Designing a nanobody against an HxlR family transcriptional regulator

A glutamate in a loop of the target, a bacterial HxlR family transcriptional regulator, meets both CDR1 and CDR2 of the starting nanobody. Meanwhile, CDR3 lies against a largely hydrophobic helical surface and a second acidic loop. Every structure and outcome here is an in silico prediction from a model of the interface, and none has been measured.

Target: MTDPSTFRSHCPTNYALEHFGDRWTLLIIRDLLFLEKQYFREFLSGEEAISTNILSDRLKKMEKDGLIAHRSDPADARRQVYLLTDKGIDLARIMVEINRWSAKHDPFTDVPPDYARRVEEDFESVIAQAVARARAKL

Starting nanobody: QVQLVESGGGLVRTGGSLRLSCAASGSTFSSRQMKWYRQAPGLQREWIATILSSGRTFYASSVEGRFTGSRENEETVYLYLNNLEPEDTAVYYCEVTFSGGFVKYWGQGTQVTVSS

The predicted pose of the binder on its target:
């Protein structure tokens, strides 16, 4: 866990920036929470093209910050499985709100043509299912 | 409304090959990454391949060197399965996701059965 006494301040906005104020951490949260990625190789396979060095550094920092943990894969002890902690899972609603803001403002958004209707009708259910899946892995 | 249909599965002997297809409505795969998964009875779903919008591919270690993914066009992607083993027996699915992963589509899958 990162020592909070080294934070620039304990303003809630700054606390959040100390955890995910870079361009990669929220993408890894997205991958764990919604894309159900669990392996290092999977995180490398994103459209944003994260490098192995950056990914390794971010995973270490996220683990120190208490957002993720890892363990040996029960099906293959040679592989490490990454998972969100309860602290990391608490970001689910924030991630959804960021996506809503982005879809509203980006004319080139990747949202399907019928996104607003379908996703708004099931929005809370998508969050709840993602949270439940992530909690089940703990 | 996105619909995906996987096909090309079947029964093959160990060492055999298959080509799986994933057909989508409209231009679903245009500018989109897509993934292949498989699920054997009683096991959790296993990611096996990602094909980025650029055409670049990534594979799970369990299939790297044996499986090859490719894009045919805006509506169709393939997964070539070579040197099949009984452990590859599973239902194979393709998946596309939107909006950071909370809008997902996949079909009913195609069965691959590899006999000894």
């Amino acid at each position: 866990m990162t020592d909070p006494s080294t934070f620039r301040s304990h303003c809630p906005t700054n606390y959040a920036l100390e955890h995910f104020g870079d361009r990669w951490t929220l993408l890894i949260i997205r991958d764990l929470l919604f894309l159900e990625k669990q392996y290092f190789r999977e995180f490398l396979s994103g459209e944003e093209a994260i490098s192995t060095n950056i990914l390794s550094d971010r995973l270490k920092k996220m683990e120190k910050d208490g957002l993720i943990a890892h363990r040996s894969d029960p099906a293959d002890a040679r592989r490490q499985v990454y998972l969100l902690t309860d602290k990391g899972i608490d970001l689910a609603r924030i991630m959804v709100e960021i996506n809503r803001w982005s879809a509203k403002h980006d004319p080139f958004t990747d949202v399907p043509p019928d996104y607003a209707r379908r996703v708004e009708e099931d929005f809370e259910s998508v969050i709840a299912q993602a949270v439940a899946r992530a909690r089940a892995k703990l | 409304q996105v619909q995906l249909v996987e096909s090309g599965g079947g029964l093959v002997r160990t060492g055999g090959s298959l080509r799986l297809s994933c057909a989508a409505s409209g231009s679903t795969f245009s500018s989109r990454q897509m993934k292949w998964y498989r699920q054997a009875p009683g096991l959790q779903r296993e990611w096996i391949a990602t094909i980025l919008s650029s055409g670049r591919t990534f594979y799970a270690s369990s299939v790297e060197g044996r499986f090859t993914g490719s894009r045919e066009n805006e509506e169709t992607v393939y997964l070539y399965l070579n040197n099949l083993e009984p452990e590859d027996t599973a239902v194979y699915y393709c998946e596309v996701t939107f909006s950071g992963g909370f809008v997902k589509y996949w079909g009913q899958g195609t069965q691959v059965t590899v006999s000894s």

Residues are numbered sequentially along each chain, without an antibody numbering scheme. Each round makes substitutions in the parent, the best design so far, and is compared with it. Substituted residues always belong to the binder, and the residues they touch belong to the target.

Round 1. Y105Q replaces a CDR3 tyrosine that has no lasting contact with the target. The substitution is predicted to be neutral, and the parent stays. Gln105 finds no steady partner either, which probably explains the indifference, although the binder's Ser99 now touches Val111.

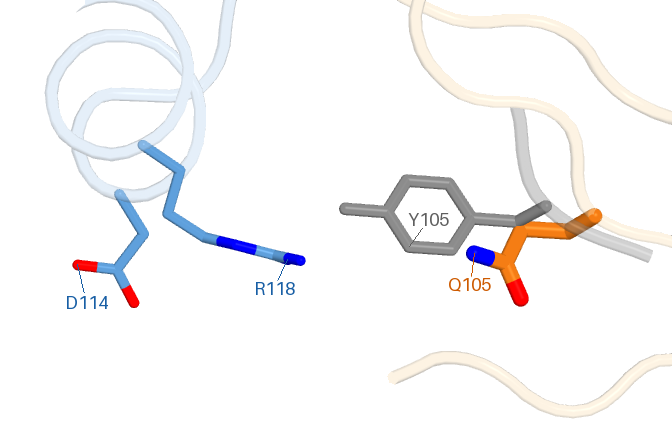
Y105Q near the target's Asp114 and Arg118, with the old side chain gray, the new one orange and target residues blue. Only one of the repeated predictions is pictured each time, with dashes for its possible hydrogen bonds; the text goes by what most predictions agree on, which may be fewer bonds.

Round 2. G101P changes a CDR3 glycine that grazes Phe34 and Leu35. The variant ranks lower and is dropped. The model cannot place it with confidence, so its contacts are unknown. Proline adds bulk and restricts the backbone, and either could disturb a loop lying so near the target.

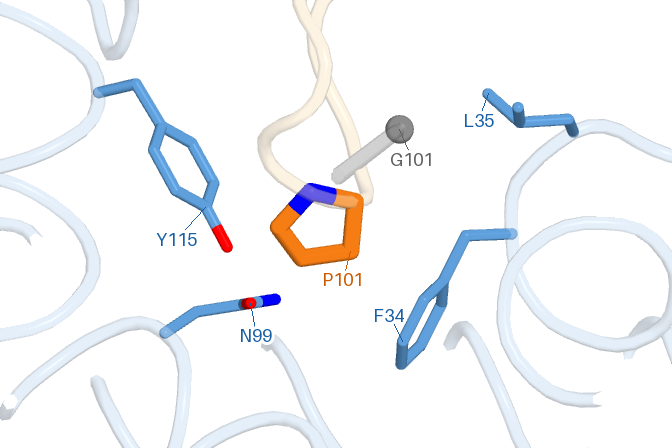
G101P with the target's Phe34, Leu35, Asn99 and Tyr115.

Round 3. K35M replaces a CDR1 lysine that sits close to the target's Lys37. The result is a better predicted binder and becomes the parent. Met35 makes no steady contact, so the likely benefit is relief of repulsion between positive charges. The binder's Arg32 also gains a salt bridge to Asp110.

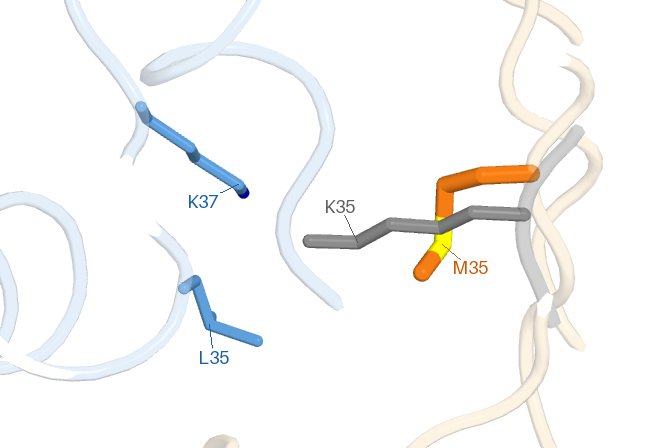
K35M with the target's Leu35 and Lys37.

Round 4. R32K shortens the CDR1 side chain that packs against Asp110 and forms that salt bridge. The substitution is predicted to be tolerated, with no gain, and the parent stays. Lys32 only brushes Glu47 and Asp110, suggesting that the bridge contributes little.

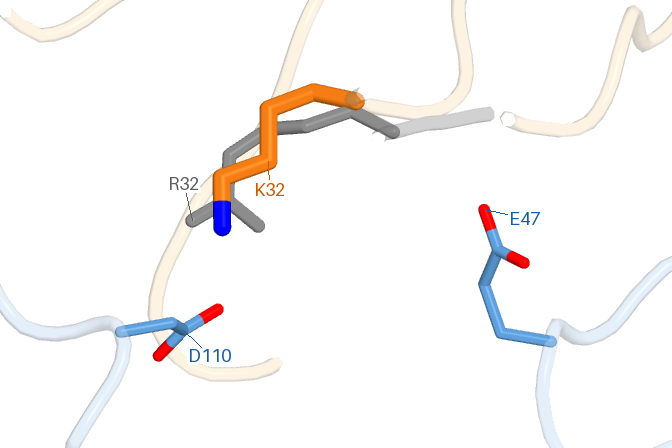
R32K with the target's Glu47 and Asp110.

Round 5. F58S removes a CDR2 aromatic ring that rests on Leu44 and Ser45. This variant is a far poorer predicted binder and is discarded. Ser58 scarcely reaches Ser45, and the binder's Trp47 loses its packing against Arg41. A small polar group probably cannot cover the surface that the ring buried.

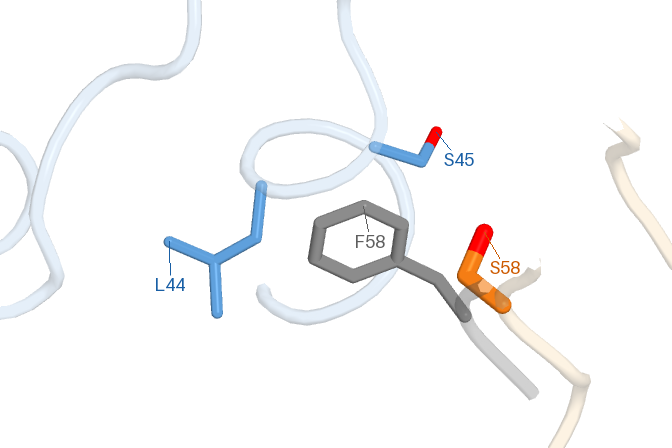
F58S with the target's Leu44 and Ser45.

Round 6. T50Y+F58L alters two CDR2 residues: Thr50 touches Ser45, and Phe58 covers Leu44 and Ser45. The pair is predicted to be severely damaging and is not kept. No reliable pose emerges. Tyrosine may crowd the space at Ser45, or leucine may be a poor stand-in for the ring, but the effects cannot be separated.

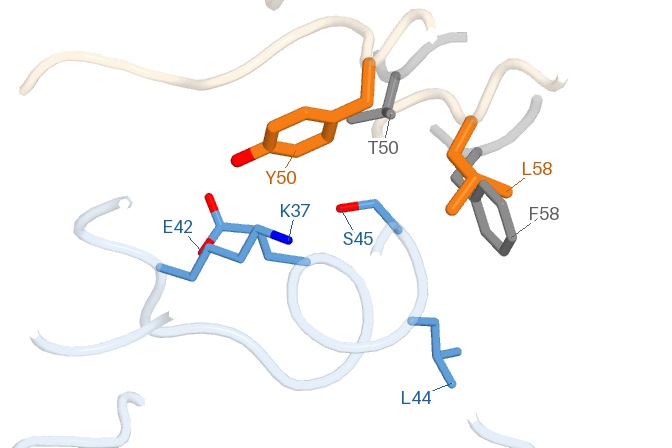
T50Y+F58L with the target's Lys37, Glu42, Leu44 and Ser45.

Round 7. L52Y+G100F puts aromatic rings in place of Leu52 in CDR2, which lies against Gly46 and Glu47, and Gly100 in CDR3, which skims Arg30, Phe34 and Leu35. The design ranks far lower and is rejected. Its placement is uncertain, and either ring could be too bulky for its surroundings.

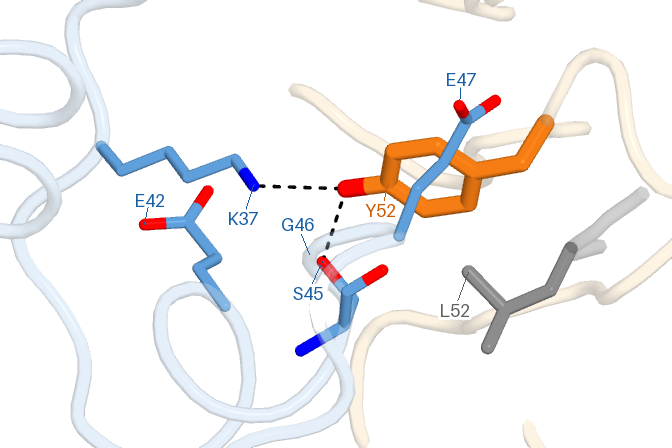
L52Y from the pair, with the target's Lys37, Glu42, Ser45, Gly46 and Glu47.

Round 8. L52R changes that same leucine, resting on Gly46 and Glu47, on its own. The substitution is predicted to be beneficial and enters the parent. Arg52 hydrogen-bonds to the backbone of Leu44, Ser45 and Gly46, and packs against Gly46, Glu47 and Ala49. Where a helix gives way to a loop, backbone carbonyls are often left free, and a flexible arginine can probably satisfy them as leucine cannot.

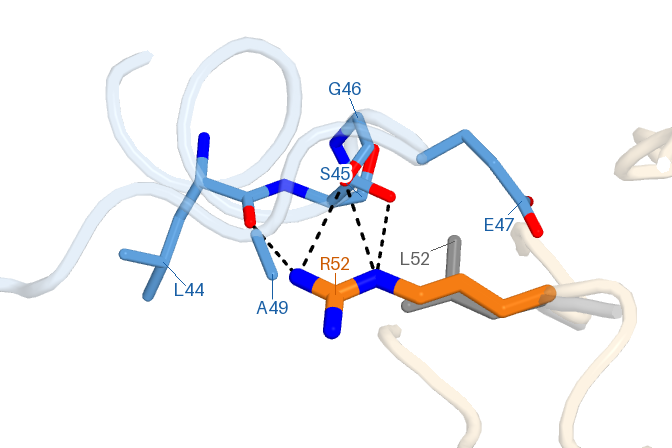
L52R with the target's Leu44, Ser45, Gly46, Glu47 and Ala49.

Round 9. Q33N shortens a CDR1 glutamine that packs against Glu47 and hydrogen-bonds with it, both through its own backbone and to the target's. Predicted binding is poorer, so Gln33 stays. Asn33 keeps the packing and its own backbone bond, but bonds to the backbone of Ser45 instead of Glu47. The binder's Arg52 also stops packing against Glu47, so glutamine's extra reach may help organize this cluster.

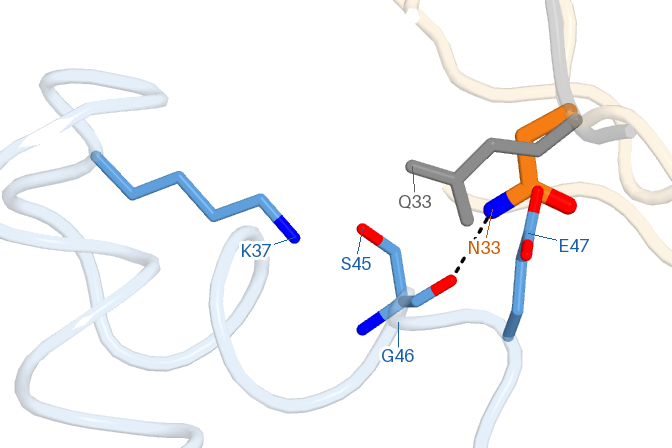
Q33N with the target's Lys37, Ser45, Gly46 and Glu47.

Round 10. R32H+F102M replaces the arginine paired with Asp110 and a CDR3 phenylalanine nestled among Phe34, Val96, Asn99 and Val126. Together they are predicted to be neutral, and the parent is unchanged. His32 hydrogen-bonds to Asp110, while Met102 keeps most of the ring's neighbors, trading Val126 for Tyr115. Each seems to preserve the essential chemistry, though opposing effects could be cancelling.

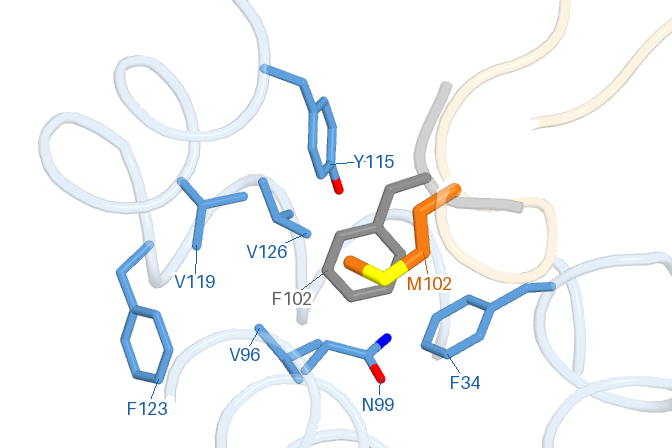
F102M from the pair, with the target's Phe34, Val96, Asn99, Tyr115 and Val126.

Round 11. T97F+G100M enlarges two CDR3 residues: Thr97, which packs against Leu35, and Gly100, which lightly touches Arg30, Phe34, Leu35 and Asp110. The combination is predicted to be deleterious and is set aside. Phe97 still meets Leu35 and Met100 reaches Asn99, but the binder's Lys104 loses its hydrogen bond to the backbone of Phe34. Added bulk at either position may displace the loop.

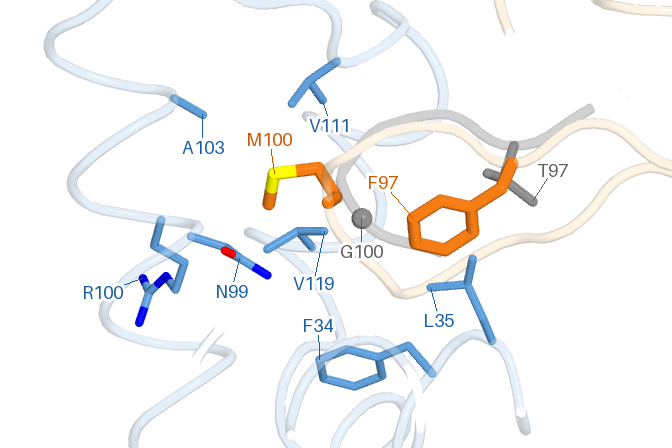
T97F+G100M with the target's Phe34, Leu35, Asn99 and Val111.

Round 12. V103K puts a charge in place of a CDR3 valine that just reaches Val119. The variant ranks lower, so valine remains. Lys103 packs against Tyr115, which gains contact with the binder's Phe102 and loses it with Tyr105. These shifts do not clearly explain the result, though a charge may be costly beside such nonpolar surface.

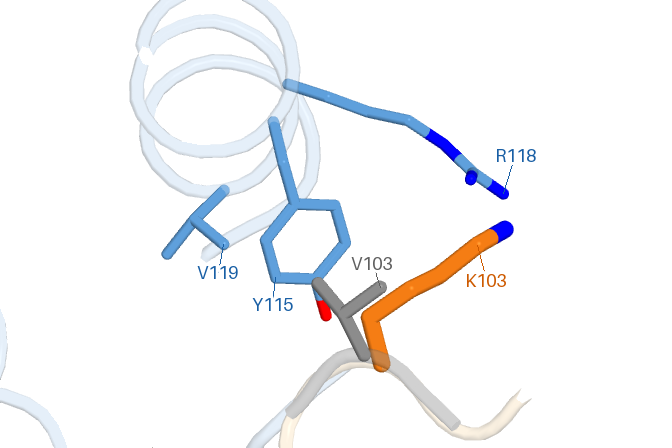
V103K with the target's Tyr115, Arg118 and Val119.

Round 13. R32K is tried on the present parent, where Arg32 still packs and pairs with Asp110. It ranks about level and is not adopted. This time Lys32 retains both interactions. Because lysine is tolerated with or without the salt bridge, this position appears permissive.

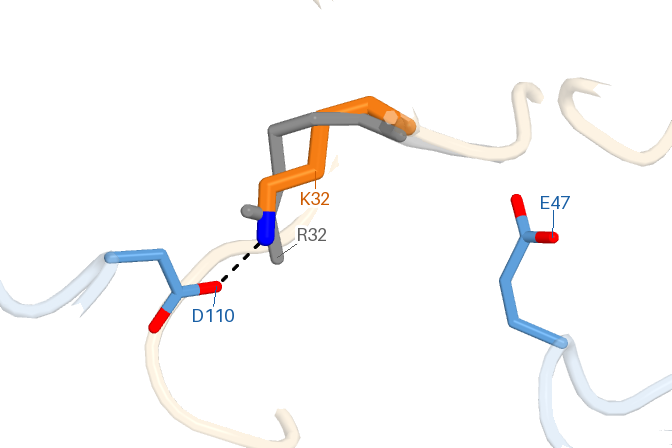
R32K with the target's Glu47 and Asp110.

Round 14. K104L replaces a CDR3 lysine that hydrogen-bonds to the backbone of Phe34 and forms a salt bridge with Glu36, while lying near the like-charged Arg133. The substitution is predicted to be damaging, and lysine stays. Leu104 packs against Leu35 but can make neither polar bond, and the binder's Phe58 slips off Leu44. Those bonds apparently outweigh any repulsion from Arg133.

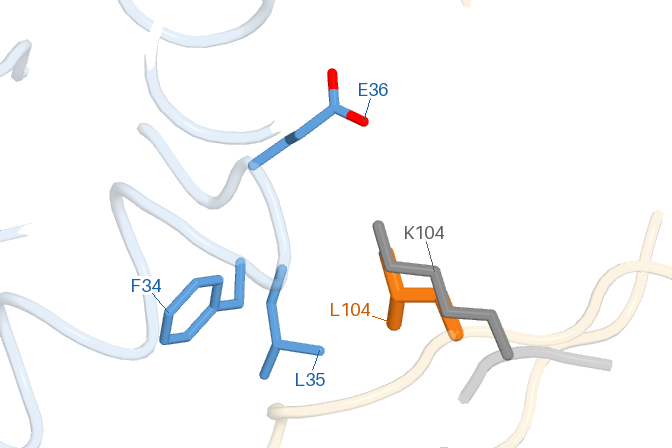
K104L with the target's Phe34, Leu35 and Glu36.

Round 15. R52Y+F58V exchanges the arginine bonded to the backbone from Leu44 to Gly46 and the ring covering Leu44 and Ser45. The result is a much poorer predicted binder and is discarded. The model finds no convincing arrangement. Either loss is a plausible cause, since earlier single substitutions favor both original residues.

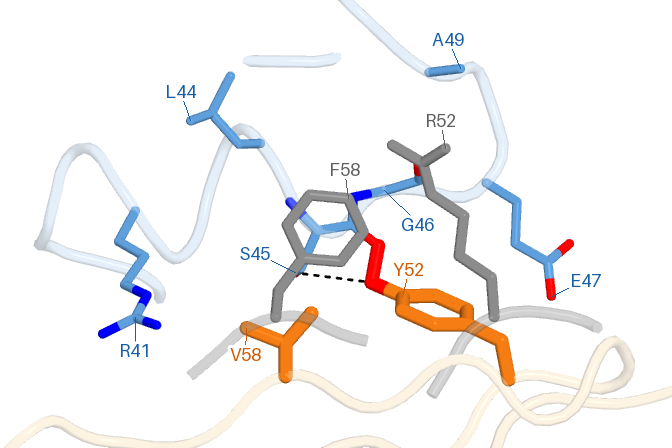
R52Y+F58V with the target's Arg41, Leu44, Ser45, Gly46, Glu47 and Ala49.

Round 16. S31P+T97A changes Ser31 in CDR1, which grazes Glu47, and Thr97, which packs against Leu35. The pair is predicted to be advantageous and is carried forward. Pro31 has no steady contact, Ala97 only brushes Leu35, and Tyr115 of the target now meets the binder's Phe102 instead of Tyr105. The contacts offer no clear explanation. Proline may stiffen CDR1 or alanine may let CDR3 settle, but neither is tested alone.

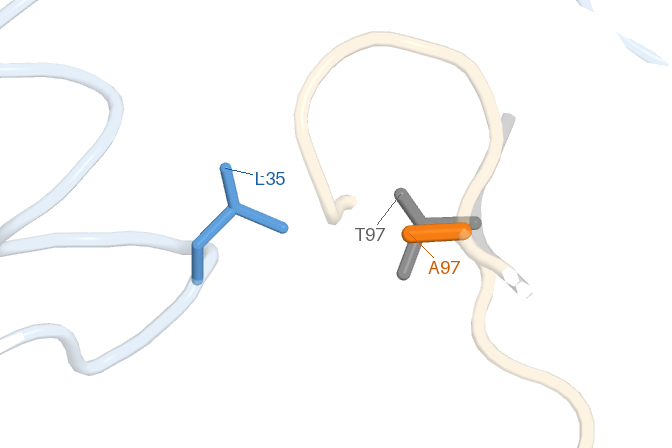
T97A from the pair, with the target's Leu35.

Round 17. G101D puts an acidic side chain on the glycine that skims Phe34 and Leu35. The design ranks far lower, and the parent stands. Asp101 presses against both residues, probably burying a charge on nonpolar surface. Since proline also fares poorly, this position may need glycine's small size or backbone freedom.

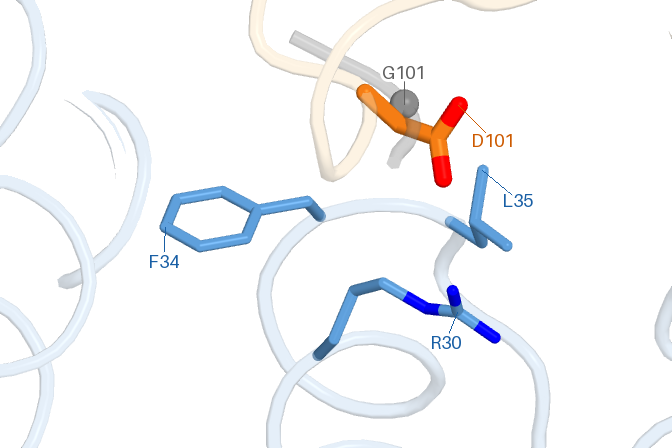
G101D with the target's Arg30, Phe34 and Leu35.

The best design is the parent from round 16, carrying S31P+K35M+L52R+T97A. It is a far better predicted binder than the starting nanobody, and its interface is modelled with confidence.

Final nanobody: QVQLVESGGGLVRTGGSLRLSCAASGSTFSPRQMMWYRQAPGLQREWIATIRSSGRTFYASSVEGRFTGSRENEETVYLYLNNLEPEDTAVYYCEVAFSGGFVKYWGQGTQVTVSS

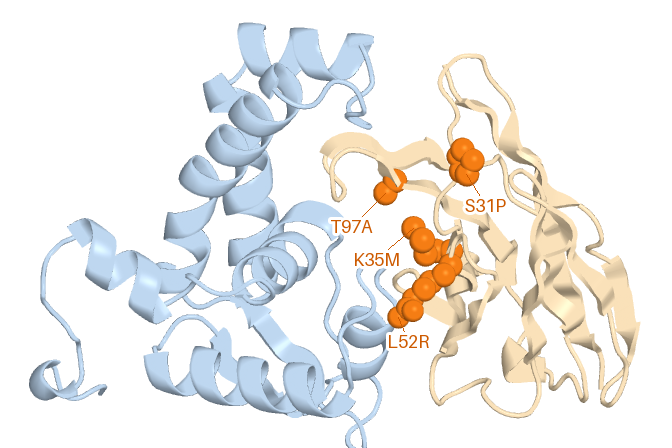
The final complex, with the target pale blue, the binder pale orange and side chains that differ from the start shown as orange spheres.

Along the target's stretch from Leu44 to Ala49, the predictions favor arginine at binder position 52 to bond with the backbone, glutamine at 33 to reach Glu47, and phenylalanine at 58 to cover Leu44 and Ser45. The binder's Ser53 also bonds to Glu47, and its Tyr59 and Glu64 engage Arg41, although these go untested. Facing the target's Lys37, uncharged methionine is preferred to lysine at position 35.

In CDR3, the predictions favor lysine at 104 for Glu36 and the Phe34 backbone, glycine at 101, and valine over lysine at 103. Position 102 suits a sizeable hydrophobic side chain against Phe34 and Val96. Proline at 31 and alanine at 97 are favored as a pair, while positions 32 and 105 tolerate the changes tried. The predictions argue against shrinking Phe58, against placing charge on the target's nonpolar surface and, less certainly because the evidence comes from paired substitutions, against bulky residues at 50, 97 and 100 or tyrosine at 52.